Scientist: The target is a DUF6265 domain-containing protein from Flavobacteriales.

Target sequence: MITSCEHKPSLNNYSWMLGDWEFPGKDTLTFETWDRISDTLFEGYNFKVHDSDTMIKEHLWLESRDGKIILSAKVFGHNEDRRIFFDLALKNLKVARFENHNHDFPTVIEYHKTGHHYMEVKVKNEEYGLPPIIMQKLNEKGELE

Starting minibinder: MKKPIKSYEDLQEVVREVAAEIDDIDEQVEQVMEIMEEYAGGDGEVFEGPKVELALEQILEAQ

Modelled complex:
């Protein structure tokens, strides 16, 4: 029995992104969650919680397919709710940089593990970059670690 | 003539001014985005990609 070659790199090298993350803030709770769906798919959400109501801001995917690692996002209320795809362009043990040069901003989204319980997300194009988004990981009780 | 946003210092000034004039965080984000779109000289759809609003919200919350 001959098995076909697998062209789906594992997402295990990106397991440091998994978990529940909180954006530090004063008045509104904002979170980004990443869950393992399979060896080749992580699913994420960025959302706000206000008065027990949840508002999804972004639906996210990290996928291994066709020999590529791909980050994609649907931004509710923008881009006609289209999914935008960014190909992995650079990685190391703490960094995953995703690029799409076929739209205006951002053309680069970079996730960076900056500490044991910290992650940063940077967004830019060739002309302009925004300050990094800083996130802190939550424990199983929903508390900052 | 309005000054382009070319650095973190330019963005911080816009954020400070918007935060001083507007109380609601969602309105603050929308106003900053409108200013950024105007400085970009585009048709108002430049900064609609992932993470943009989240980055602006975090800066505004720090005010």
């Amino acid at each position: 029995m001959i098995t076909s070659c697998e062209h789906k790199p594992s997402l295990n090298n990106y397991s440091w992104m998994l978990g529940d993350w909180e954006f530090p803030g004063k008045d509104t709770l904002t979170f980004e969650t990443w869950d393992r769906i399979s060896d080749t798919l992580f699913e994420g959400y960025n959302f706000k919680v206000h008065d027990s109501d949840t508002m999804i801001k972004e639906h996210l995917w990290l996928e291994s397919r066709d020999g590529k690692i791909i980050l994609s996002a649907k931004v509710f209320g923008h881009n006609e709710d289209r999914r935008i795809f960014f190909d992995l362009a650079l990685k190391n043990l703490k960094v995953a940089r995703f690029e799409n040069h076929n739209h205006d901003f951002p053309t680069v989204i970079e996730y960076h593990k900056t500490g044991h319980h910290y992650m940063e997300v940077k967004v830019k194009n060739e002309e302009y970059g925004l300050p990094p988004i800083i996130m802190q990981k939550l424990n199983e009780k929903g508390e900052l670690e | 003539m309005k000054k382009p946003i070319k650095s973190y210092e330019d963005l911080q000034e816009v954020v400070r001014e918007v935060a001083a004039e507007i109380d609601d965080i969602d309105e603050q984000v929308e106003q900053v985005m409108e200013i950024m779109e105007e400085y970009a000289g585009g048709d108002g759809e430049v900064f609609e990609g992932p993470k943009v609003e989240l980055a602006l919200e975090q800066i505004l919350e720090a005010q």

Colleague: None of these binders has been made or assayed; all structures and binding effects are predictions.

Scientist: The first step is A40M+F47H. Binder Ala40, in helix 2, has no steady contact, and loop residue Phe47 rests against target Phe105. What happens?

Colleague: The modelled interaction gets stronger, and this becomes the parent sequence. Met40 reaches target Asp104 and Phe105, while His47 meets target His78. Binder Met36 also joins Phe105, and binder Glu48 gains a salt bridge to target Arg82. The methionines plausibly take over covering the Phe105 ring, though neither substitution is isolated.

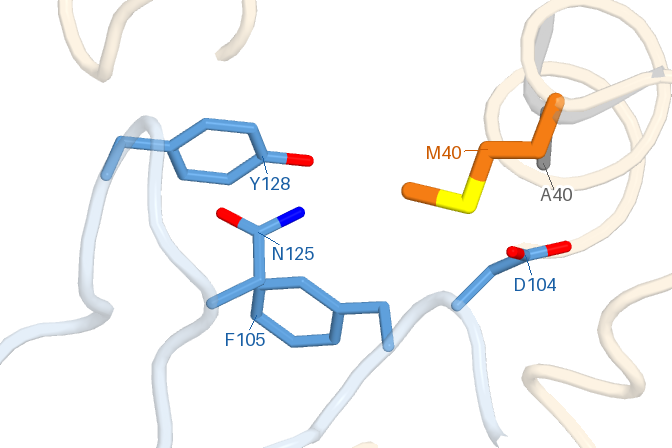
A40M near target Asp104 and Phe105, with the old binder laid onto the new pose: old side chain gray, new one orange, target residues blue. Here and below, any dashes link polar atoms that lie close in one sampled model; the description keeps to bonds found in a majority of the models.

Scientist: What about K6H+M36Q? Binder Lys6 lies against target Glu127, and Met36 against target Phe105.

Colleague: It scores far below the parent sequence. His6 hydrogen-bonds to Glu127 and Gln36 to target Tyr128, but the Arg82 bridge shifts from binder Glu48 to Glu45. Polar glutamine may be a poor replacement for methionine's nonpolar cover on Phe105.

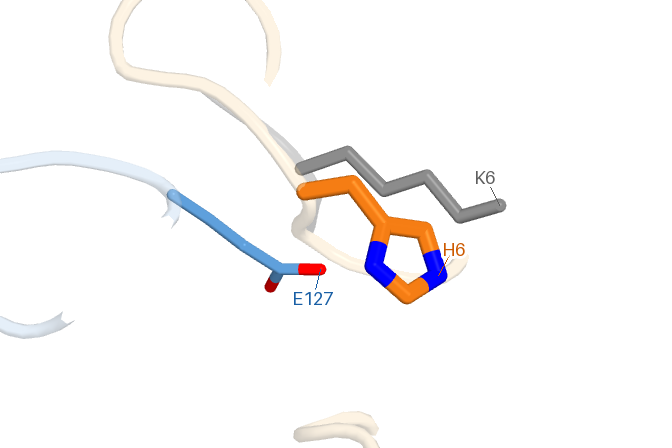
K6H beside target Glu127.

Scientist: And L54A+E61G? In helix 3, Leu54 contacts target Thr30, and Glu61 grazes target Lys26.

Colleague: Predicted binding is much weaker. Ala54 touches target Phe23, the Gly61 backbone bonds to Lys26, and binder Pro50 leaves target Ala73. Alanine probably fills less of the strand surface, and glycine may loosen the helix end.

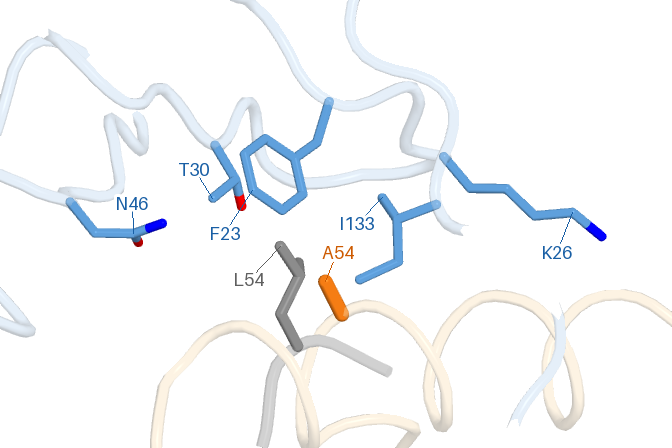
L54A among target Phe23, Thr30 and Ile133.

Scientist: In M40A+K51L, Met40 starts against target Asp104 and Phe105. Binder Lys51, in the loop, forms salt bridges with target Glu32 and Glu58 and lies along Val121, Val123 and Ile133.

Colleague: That falls far below the parent sequence. Leu51 keeps those nonpolar contacts and adds target Phe23, but the bridges vanish, and Ala40 misses Phase-matched packing with Phe105. Lysine seems suited to this site because it offers both a nonpolar stem and a charged tip.

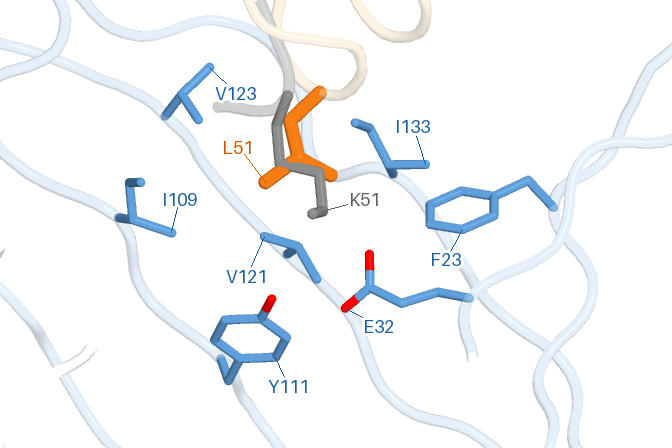
K51L near target Phe23, Glu32, Val121 and Ile133.

Scientist: Suppose K51L comes with a different partner, as H47N+K51L, also replacing the histidine that meets target His78?

Colleague: The modelled interaction weakens sharply. The binder has no reliable placement, so new contacts cannot be read. Leaving the target's glutamates without their lysine may contribute again.

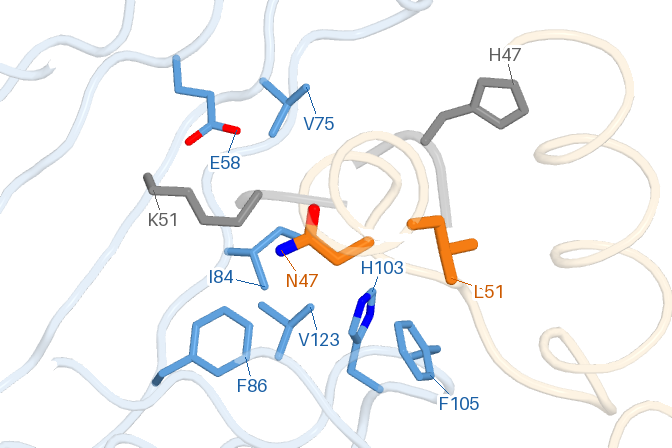
H47N+K51L laid onto the earlier design's pose, near target Glu58, Val75 and Phe105.

Scientist: How does E53Q+L56M fare? Both sit in helix 3, with Glu53 brushing target Lys57 and Leu56 brushing target Leu130.

Colleague: Far below the parent sequence. Gln53 hydrogen-bonds to target His78 and Met56 settles against Leu130, but the Glu48 bridge to target Arg82 goes. Removing a negative charge near Lys57 could hurt, as could disturbing the binder's own packing at position 56.

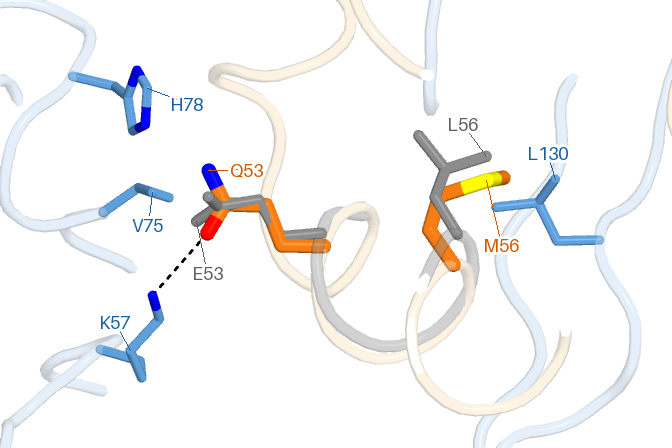
E53Q+L56M with target Lys57, His78 and Leu130.

Scientist: V52M+L54F enlarges two helix 3 residues. Val52 touches target Phe105 and Pro106, and Leu54 touches Thr30.

Colleague: Predicted binding gets weaker. Met52 adds target Leu130, and Phe54 spreads across the target's strands from Phe23 to Glu58, yet the Arg82 bridge is lost. The extra bulk may shift the binder, so broader contact need not mean a better fit.

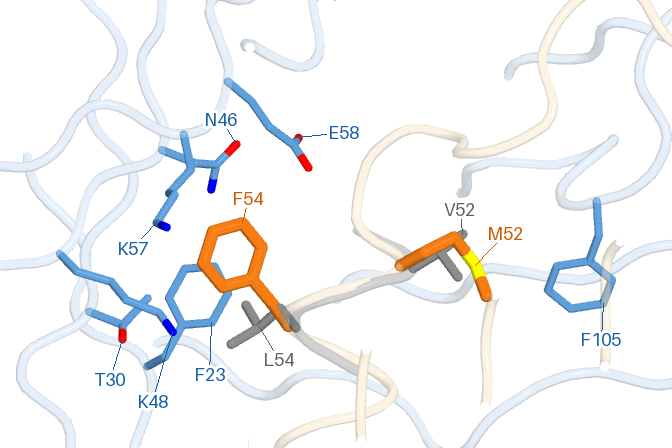
V52M+L54F near target Phe23, Asn46, Lys57 and Phe105.

Scientist: What of M40L+Q58G? Met40 covers target Asp104 and Phe105, and binder Gln58, in helix 3, leans on target Phe23.

Colleague: The pair scores below the parent sequence. Leu40 retains only Asp104, and Gly58 has no lasting contact. Leucine may lack the reach for Phe105, while glycine tends to destabilize helices.

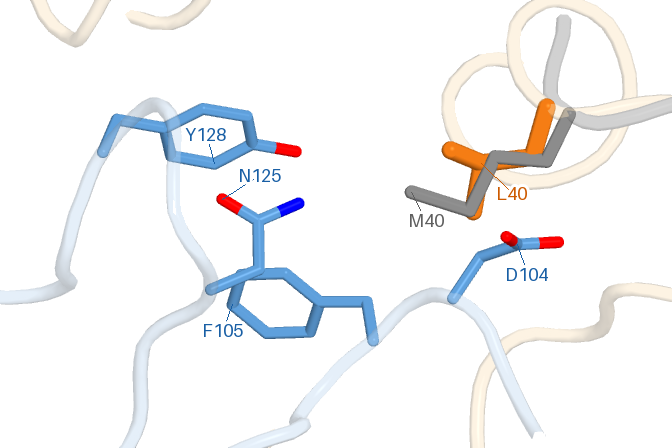
M40L beside target Asp104 and Phe105.

Scientist: Then E53S+L56M, again at the residues lightly touching target Lys57 and Leu130?

Colleague: The loss in modelled binding is large. Ser53 only skims Lys57, Met56 contacts Leu130, and binder Met40 leaves target Asp104. This shares both L56M and the removal of Glu53's charge with the earlier pair, so either could be responsible.

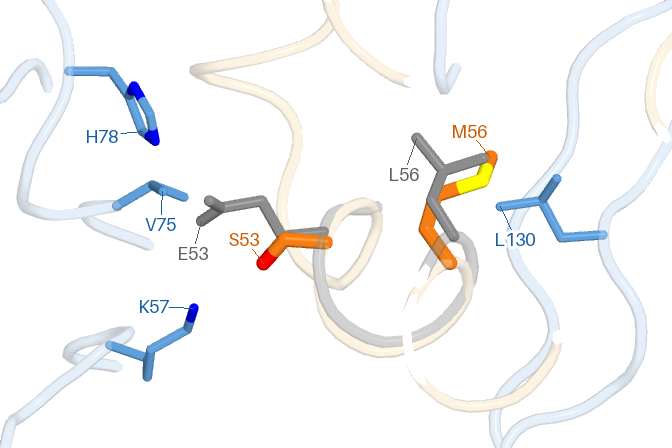
E53S+L56M with target Lys57, His78 and Leu130.

Scientist: I5L+D43H alters two loop residues. Ile5 rests on target Tyr128, and Asp43 has no stable target partner.

Colleague: It scores about level with the parent sequence, which stays. Leu5 just grazes target Glu127 and Tyr128, and His43 finds no partner either. Close packing at position 5 appears to matter little, unless the two effects cancel.

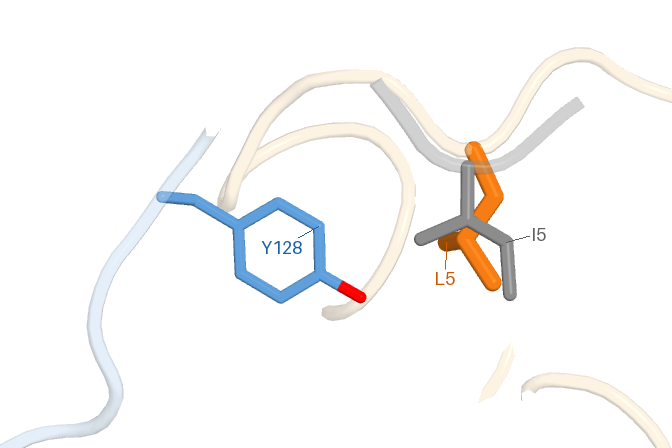
I5L beside target Tyr128.

Scientist: And V52I+L56S? Val52 sits against target Phe105 and Pro106, with Leu56 at the edge of Leu130.

Colleague: The modelled interaction becomes much weaker, and the binder's position is too uncertain to assign contacts. Isoleucine might crowd the target's loop, or serine might remove nonpolar support for helix 3, but both are guesses.

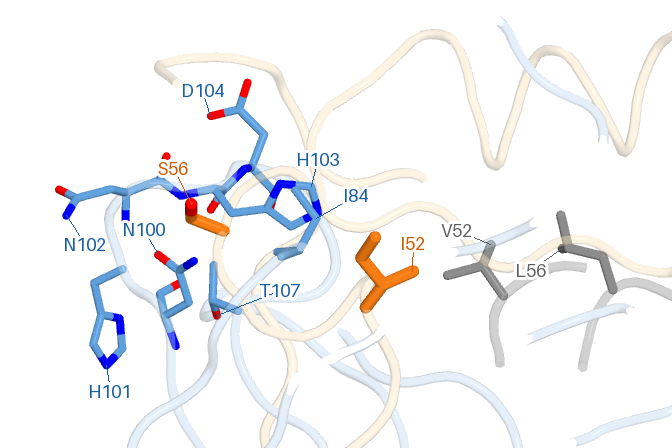
V52I+L56S laid onto the earlier design's pose, near target Asn102, His103 and Asp104.

Scientist: E48L+K51L replaces two charged loop residues: Glu48, paired with target Arg82, and Lys51, paired with target Glu32 and Glu58.

Colleague: It lands below the parent sequence, though less far than the earlier K51L variants. Leu48 takes up target Phe105 as binder Met36 leaves it, and binder Glu45 bridges to Arg82, perhaps compensating in part. Leu51 again makes only nonpolar contacts. The repeated losses suggest that lysine's charge matters, although K51L never appears alone.

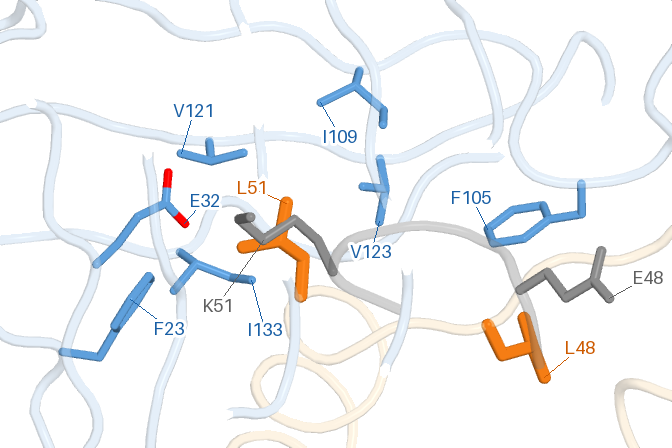
E48L+K51L near target Phe23, Glu32, Phe105 and Ile133.

Scientist: What does E30H+Q58Y do? Binder Glu30, in helix 2, makes slight contact with target His78, and Gln58 lies against target Phe23.

Colleague: It weakens predicted binding greatly. His30 has no steady contact. Tyr58 lies against target Phe23, Pro24 and Ile133 and bonds to the Ile134 backbone, but binder Lys51 loses its bridge to target Glu58 and its contact with Ile133. The ring may gain its contacts at the lysine's expense.

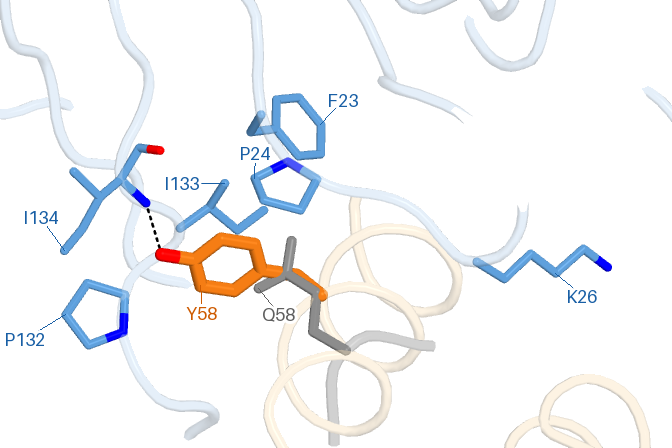
Q58Y among target Phe23, Pro24, Ile133 and Ile134.

Scientist: Consider L54A+L56I, with Leu54 initially on target Thr30 and Leu56 just reaching target Leu130.

Colleague: This scores well below the parent sequence, a large drop. Ala54 meets target Phe23 and Ile133, and Ile56 meets Leu130. As with the earlier L54A, binder Pro50 leaves target Ala73 and the Arg82 bridge breaks. Since phenylalanine also accompanies a loss, leucine's intermediate size may be what seats the helix.

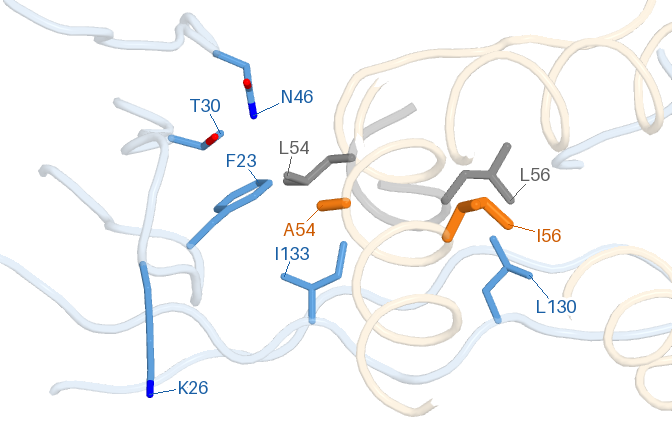
L54A+L56I near target Phe23, Thr30, Leu130 and Ile133.

Scientist: How about D43K+E45N in the loop? Asp43 has no steady contact, and Glu45 brushes target Arg82, His103 and Phe105.

Colleague: It scores above the parent sequence and replaces it. Lys43 hydrogen-bonds to the backbone of target Asn102 and, through its own backbone, to Asp104. Asn45 nestles against target His103 and Asp104, hydrogen-bonding to both. Removing two acids near Asp104 may ease repulsion, but D43H brought no gain in its pair, so the new bonds probably matter too.

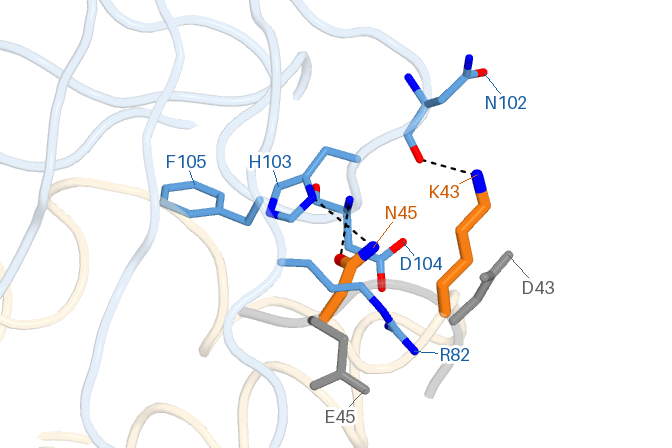
D43K+E45N along target Asn102, His103 and Asp104.

Scientist: On that new parent sequence, what does L11F+G49D do? Leu11, in helix 1, skims target Tyr128 and Leu130. Loop residue Gly49 lies lightly against target Val75, His103, Phe105 and Pro106.

Colleague: Modelled binding gets far weaker. Phe11 makes fuller contact with Tyr128 and Leu130, but Asp49 sits near target Glu58, and binder Lys43 loses its bond to Asn102. Repulsion between the acids is a likely cause, and this tight spot may suit glycine's small size.

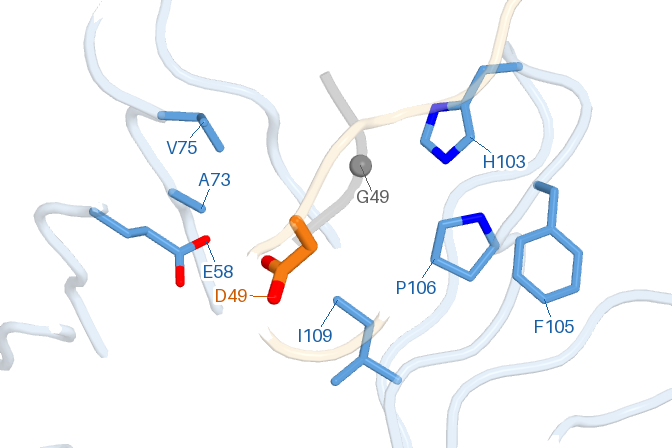
G49D near target Glu58, Val75, Phe105 and Pro106.

Scientist: Which design comes out best overall?

Colleague: The one carrying A40M+D43K+E45N+F47H. It scores far above the start, with a confidently predicted interface.

Final sequence: MKKPIKSYEDLQEVVREVAAEIDDIDEQVEQVMEIMEEYMGGKGNVHEGPKVELALEQILEAQ

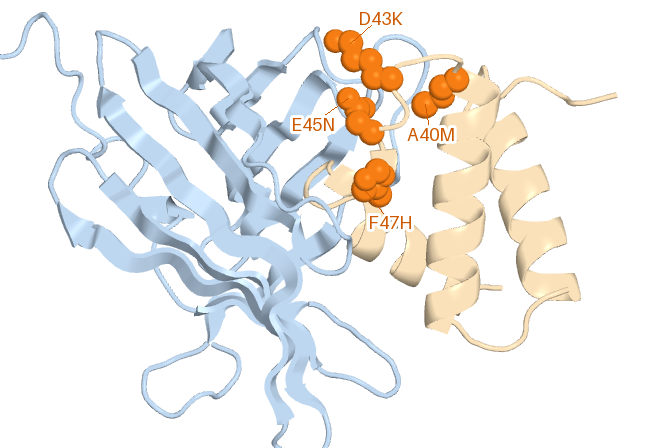
The final complex, with the target pale blue, the binder pale orange and side chains that differ from the start as orange spheres.

Scientist: So what does this target want from a binder?

Colleague: The predictions favor a central loop with Gly49, Pro50 against target Ala73, Phe86 and Ile109, and Lys51 pairing with target Glu32 and Glu58 while its stem covers nonpolar strand residues. They favor methionines at binder positions 36 and 40 over target Phe105, histidine at 47 beside target His78, and hydrogen-bonding Lys43 and Asn45 along the target's Asn102 to Asp104 loop. Helix 3 does best with moderately sized nonpolar residues, Val52, Leu54 and Leu56. Binder acids Glu48, Glu53 and Glu57 complement target Arg82, Lys57 and Lys48, respectively.

The predictions disfavor losing the charge at binder position 51, placing an acid at 49, and putting glycine or bulky rings into helix 3. Because all substitutions come in pairs, these single-position preferences remain inferences.